The starting design is a 93-residue minibinder that rests its first and third helices against an EthD domain-containing protein from Leotiomycetes.

Target: MPALITLLYPAVEFDLDYYLNSHMKLVQEKWGKSGLRSWSVTKLDPSSGNIAQCSLVWDSVEAFQNAVTSEVGASVMADIANYTKGKPSTIVGEIVGTS

Starting design: SNELFQKLLNVIQSFYTTDEDDKEELKKIYKDAKEAYKEFKKELEELKKNPDDEETKKIIKRYKYIIRLLEKMIPRLKRLIDDADHHHHHHHH

Co-folded model of the target and the binder:
């Protein structure tokens, strides 16, 4: 079952240019062969409490869990401090239907 | 279990996003990290009772890495909590 991982970044300091041009390139480099299928980044209206959303499609929930807990993933996690001071909310789900 | 991995993910994300001056949040992360550590160690010992299965071997390897990660994170959190005490009294925001 493909998985959708949704990260919601709170409306605090958030460097969107760094996120797109550096962080997501690191994500692709480190996780691109570990089951990450695609990603999209959405700029949100801050009135919702969040300023940005990242949607990640993975081969499975297990592929995501393995990647995020691997030594390869440590550098991706350590990079968070370079673009935000907020803790993202992470929602993990299985994709059960598409068009 | 998925619940244990969700707890771990929350600990990891909190660890990398927390303000080093936020002593109360650091203490919460420290407590949660120690709880996750105990749970992963307990599950690892159960998994080791039947190590012959290839899927079980893969899970054991992953749990050993997670345990090593937590063993590094926990003393780092303790140091940050101790540093937050000193910096909080003297530090200008």
């Amino acid at each position: 079952m493909p998985a959708l991982i949704t990260l919601l970044y709170p409306a605090v300091e958030f460097d969107l240019d760094y996120y797109l041009n550096s962080h997501m390139k690191l994500v692709q480099e480190k996780w691109g062969k570990s089951g990450l299928r695609s990603w999209s980044v959405t700029k949100l209206d801050p009135s919702s409490g969040n300023i940005a959303q990242c949607s990640l499609v993975w081969d499975s929930v297990e592929a995501f869990q393995n990647a995020v807990t691997s030594e390869v993933g440590a550098s991706v996690m350590a990079d968070i401090a370079n673009y935000t001071k907020g803790k993202p909310s992470t929602i993990v789900g299985e994709i059960v239907g598409t068009s | 279990s998925n619940e244990l991995f969700q707890k771990l993910l929350n600990v990891i994300q909190s660890f990398y996003t927390t303000d080093e001056d936020d002593k109360e949040e650091l203490k919460k992360i420290y407590k949660d990290a120690k709880e996750a550590y105990k749970e992963f160690k307990k599950e690892l010992e159960e998994l080791k009772k039947n190590p012959d299965d290839e899927e079980t071997k893969k899970i054991i390897k992953r749990y050993k890495y997670i345990i090593r990660l937590l063993e590094k994170m926990i003393p780092r959190l303790k140091r940050l909590i101790d540093d937050a005490d000193h910096h909080h009294h003297h530090h200008h925001h």

On helix 1, binder F5, L9, I12 and Y16 cover a largely nonpolar target surface including F64, M77 and A78, while N10 and S14 hydrogen-bond to the target's loop residue K87. Helix 3 meets the target around N66 and T69. Every structure here is a model, and every verdict on binding is a prediction drawn from it.

Problem: What does Y16F do on helix 1?

Solution: Predicted affinity holds steady, so the starting design remains the current lead. Either ring lies against target M77 and A78, suggesting that the hydroxyl adds little.

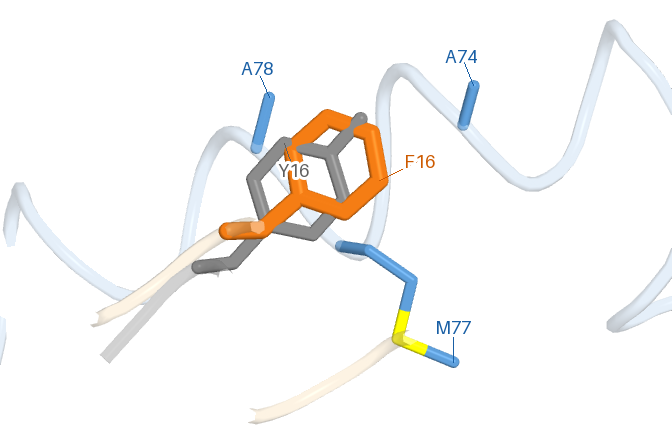
Y16F beside target A74, M77 and A78, with the old side chain in gray, the new in orange and target residues in blue. Only one of the repeated predictions is pictured each time, with dashes for its possible hydrogen bonds; only those that persist from model to model count as bonds in the text.

Problem: How does N10L fare on the same helix?

Solution: Predicted affinity is about the same, and the change is dropped. Leucine gives up the hydrogen bond to target K87, but binder E25 forms a salt bridge with that lysine, perhaps compensating.

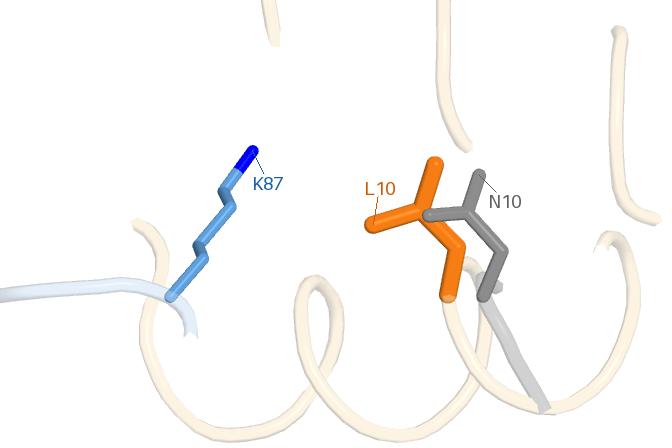
N10L near target K87.

Problem: What comes of L9I?

Solution: There is no clear predicted gain or loss, and L9 stays. Isoleucine keeps leucine's contacts with target F64 and T90 and adds V68. This greasy patch seems to accept either shape.

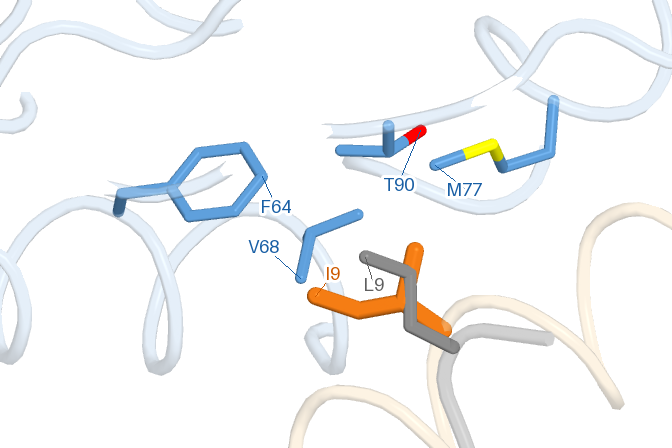
L9I among target F64, V68, M77 and T90.

Problem: Where does Q13M take the design?

Solution: Predicted affinity rises, and this becomes the current lead. Glutamine's hydrogen bond to target T90 gives way to methionine nestling against target M77 and K87, while binder Q6 picks up a hydrogen bond to the T90 backbone. A flexible nonpolar chain plausibly suits the neighboring methionine and the lysine's hydrocarbon stem.

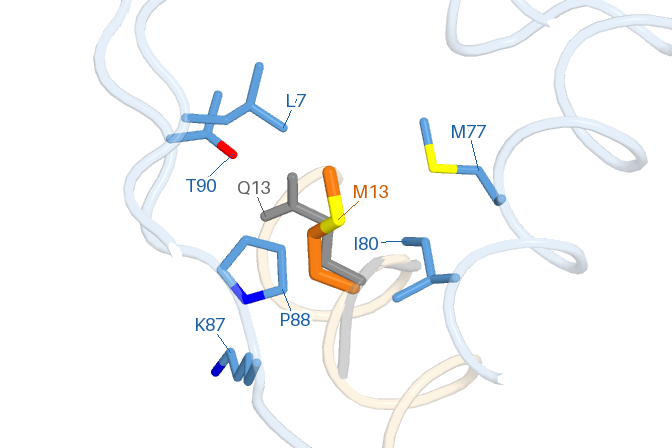
Q13M with target M77, K87, P88 and T90.

Problem: What about F5Y, near the start of helix 1?

Solution: Predicted affinity falls sharply, so F5 stays. In the current lead, phenylalanine touches target F64, Q65 and V68, whereas tyrosine retains only Q65. The hydroxyl probably fits poorly among those nonpolar side chains.

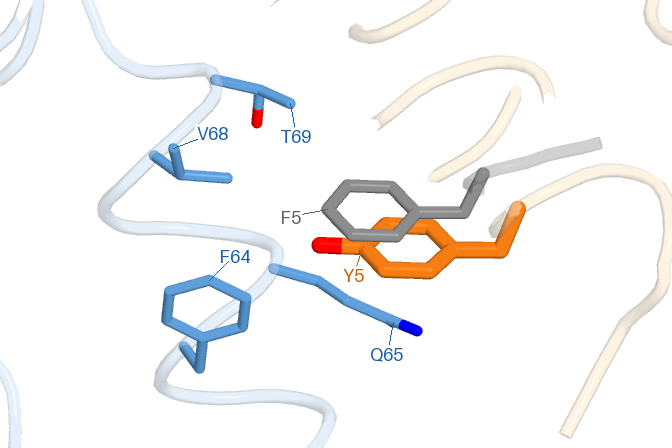
F5Y beside target F64, Q65, V68 and T69.

Problem: How does the design respond to Y16D+E55A?

Solution: The pair brings a large predicted loss and is discarded. Aspartate still reaches target M77 but loses A78, and binder N10 lets go of target K87. Position 55, on helix 3, has no lasting contact either way. Trading a ring for a charge on a nonpolar surface is the likelier cause, though this step cannot separate the changes.

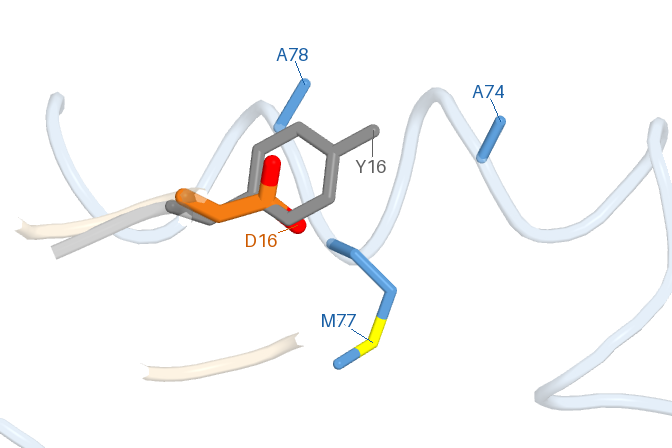
Y16D near target A74, M77 and A78.

Problem: What follows from N10D+I12L?

Solution: Predicted affinity is higher, and both changes enter the current lead. Aspartate turns the hydrogen bond with target K87 into a salt bridge. Leucine only grazes target M77, where isoleucine sat more firmly, and binder M13 now reaches target P88. The charge pairing is an appealing explanation, but neither change is tested alone.

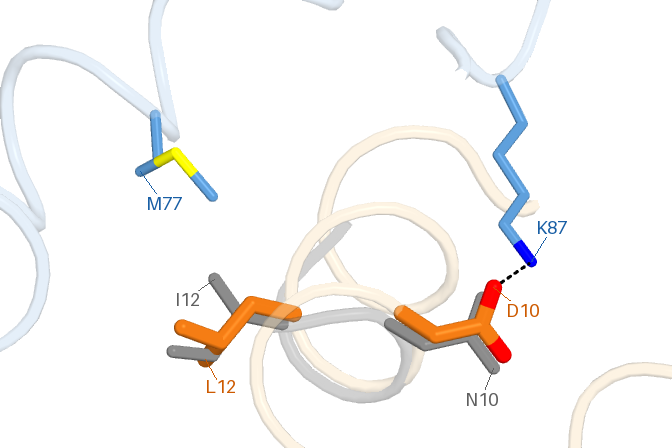
N10D+I12L with target K87 and M77.

Problem: What happens with L8N+R62L, one change on each helix?

Solution: Predicted affinity falls a long way, and neither is kept. Position 8 merely brushes target T69 before and after. Binder R62, however, had a salt bridge with target E62 and hydrogen bonds to target Q65 and N66, and leucine just leans on Q65. Losing that polar network probably hurts, although L8N may contribute.

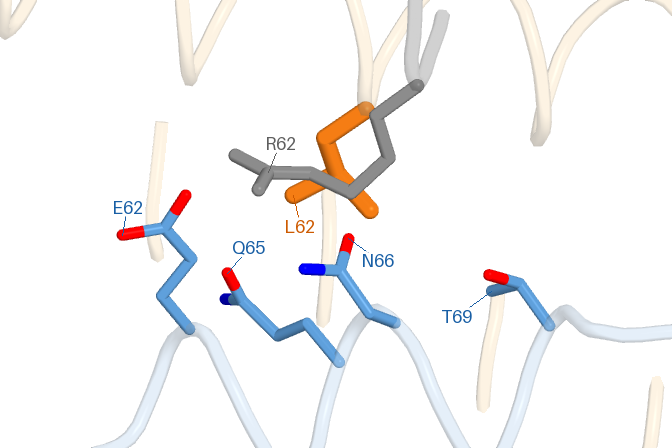
R62L facing target E62, Q65, N66 and T69.

Problem: Does K58R, on helix 3, make a difference?

Solution: Predicted affinity is essentially unchanged, and the current lead stands. Arginine forms a salt bridge with target E62, which lysine hardly reached, but that brings no clear benefit here.

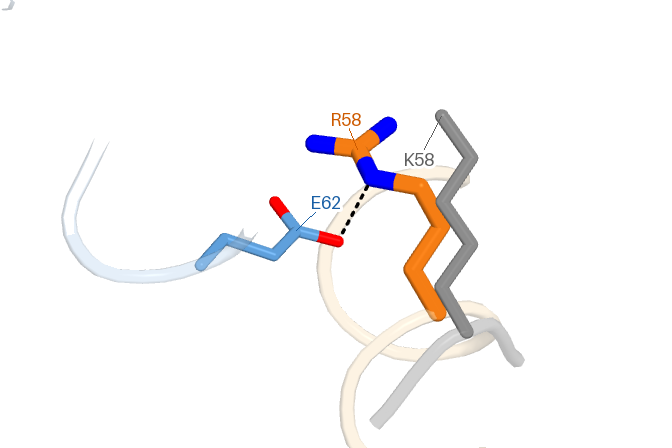
K58R beside target E62.

Problem: What does the reversal M13Q do?

Solution: Predicted affinity is lower, so methionine stays. Glutamine touches the same target residues, M77, K87 and P88, and even hydrogen-bonds to T90. That bond may not repay the cost of taking an amide out of water, which agrees with the earlier swap.

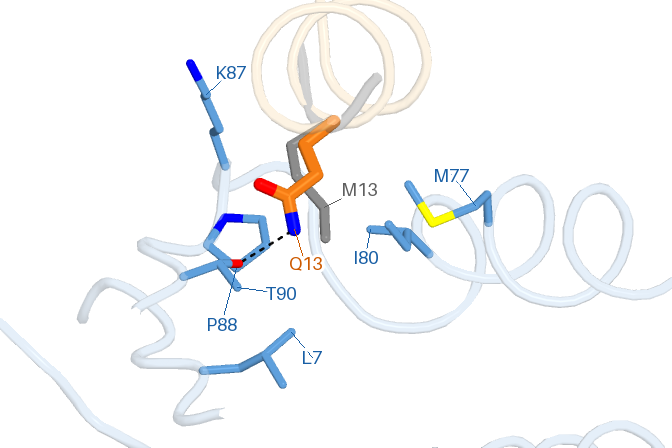
M13Q with target M77, K87, P88 and T90.

Problem: How does L12R+E55Y compare?

Solution: Predicted affinity stays level, and the pair is set aside. Arginine lies along target M77 and hydrogen-bonds to the backbone of target V68, while tyrosine removes a negative charge near target E62. Both look helpful, so the contacts leave the result unexplained.

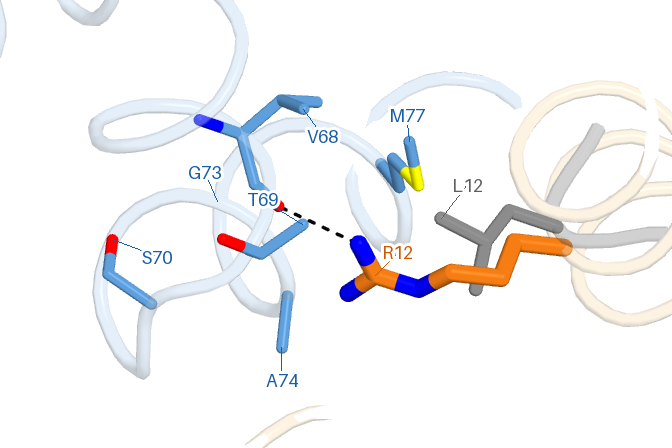
L12R near target V68, T69 and M77.

Problem: What is the effect of Y65R, on helix 3?

Solution: It yields a predicted gain and joins the current lead. Tyrosine rested on target T69 and S70 and hydrogen-bonded to the backbone of target E71. Arginine instead hydrogen-bonds to target N66 and T69, and binder L69 also comes against T69. A long hydrogen-bond donor seems well matched to this polar stretch.

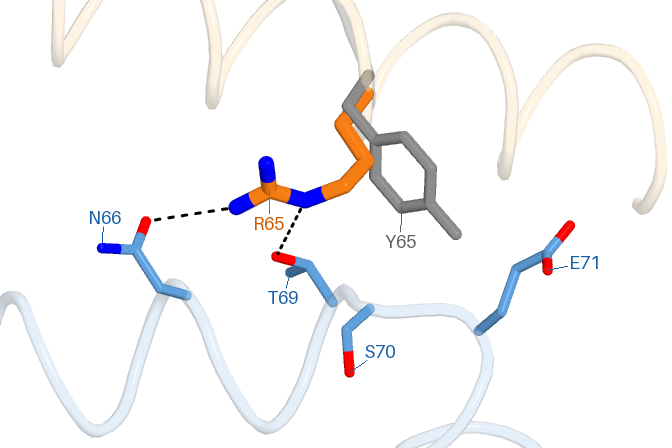
Y65R beside target N66, T69, S70 and E71.

Problem: What does D10Q+Y16F bring?

Solution: Predicted affinity falls, and both are left behind. Glutamine forfeits the salt bridge and scarcely meets target K87, while phenylalanine keeps target M77 and A78 and adds A74. Since Y16F alone was neutral in the starting design, the lost charge is the more likely cause.

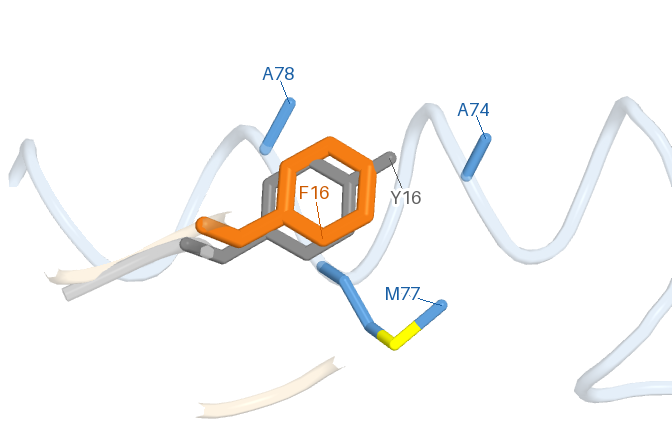
Y16F against target A74, M77 and A78.

Problem: How does K58R+L69I play out on helix 3?

Solution: Predicted affinity rises, and both changes are carried forward. Arginine goes from skimming target E62, as lysine did, to pressing against it and forming a salt bridge. Isoleucine touches target T69 just as leucine did. K58R alone was neutral in an earlier design, so the gain could reflect isoleucine's shape, the combination or the new surroundings.

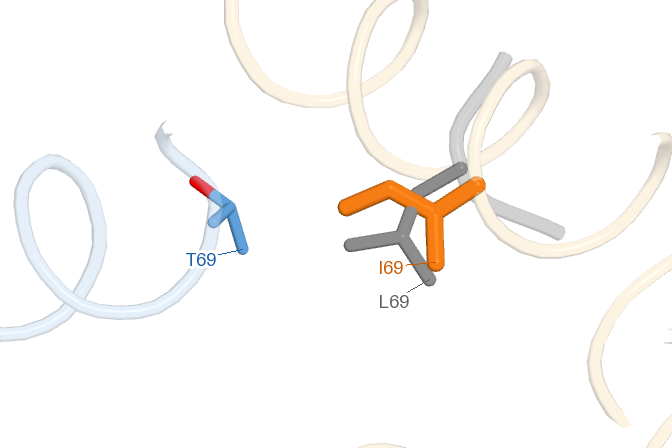
L69I next to target T69.

Problem: What does I66W do on the same helix?

Solution: The outcome is a predicted loss, and I66 stays. Tryptophan keeps contact with target T69, hydrogen-bonds to it and reaches target Q65. Meanwhile helix 1 trades contacts, gaining some while binder N2, F5 and M13 lose target Q65, V68 and P88, respectively. The bulky ring may disturb how that helix sits.

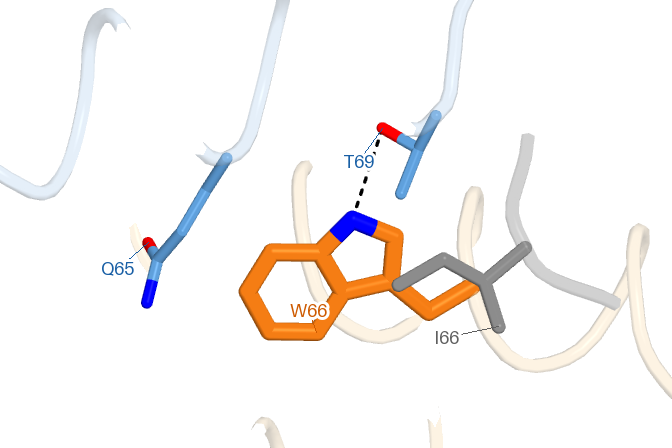
I66W beside target Q65 and T69.

Problem: And what of L9R, on helix 1?

Solution: Predicted affinity is far lower, so L9 stays. Arginine keeps target F64 but loses V68, and binder F5 slips off target V68 and T69. A patch that accepts leucine or isoleucine probably cannot accommodate a long, charged side chain.

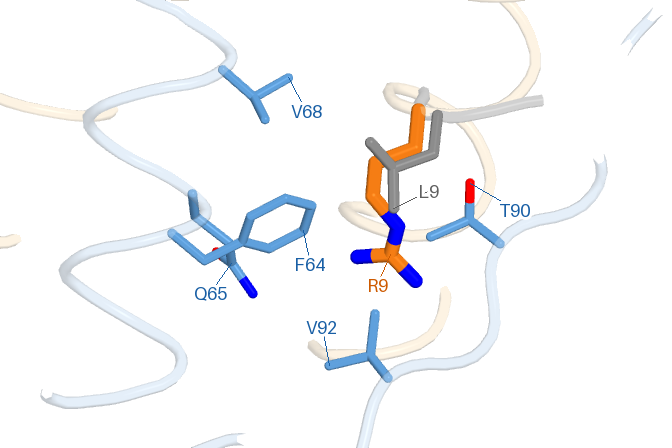
L9R among target F64, Q65, V68, T90 and V92.

The best design overall carries N10D+I12L+Q13M+K58R+Y65R+L69I, and its predicted affinity is far higher than the starting design's.

Final design: SNELFQKLLDVLMSFYTTDEDDKEELKKIYKDAKEAYKEFKKELEELKKNPDDEETKRIIKRYKRIIRILEKMIPRLKRLIDDADHHHHHHHH

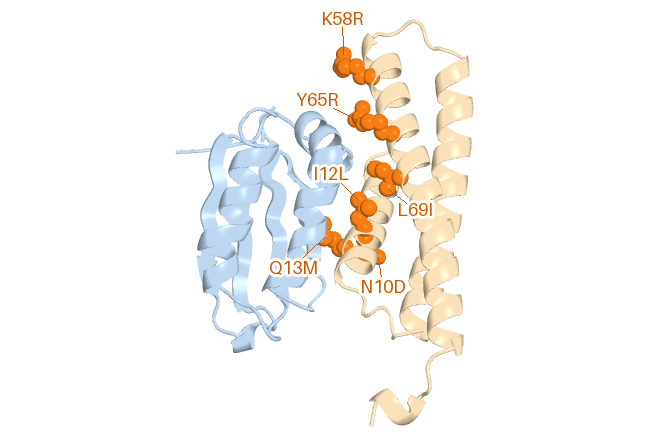
The final complex, with the target in pale blue, the binder in pale orange and side chains that differ from the start as orange spheres.

For this target, the predictions favor a nonpolar face on helix 1: phenylalanine at binder position 5 and leucine or isoleucine at 9 by target F64 and V68, methionine at 13 between target M77 and the K87 loop, and an aromatic ring at 16 over target M77 and A78. Beside that face, they lean toward aspartate at 10 to pair with target K87.

On helix 3, they favor arginines at binder positions 62 and 65 for target E62, Q65, N66 and T69, with isoleucine at 66 against T69. Arginine at 58 and isoleucine at 69 are supported only as a pair.

The models argue against a hydroxyl at binder position 5, arginine at 9, glutamine at 13 and tryptophan at 66, and probably against a charge at 16 or a nonpolar residue at 62. An extra hydrogen bond or salt bridge does not by itself ensure a predicted gain.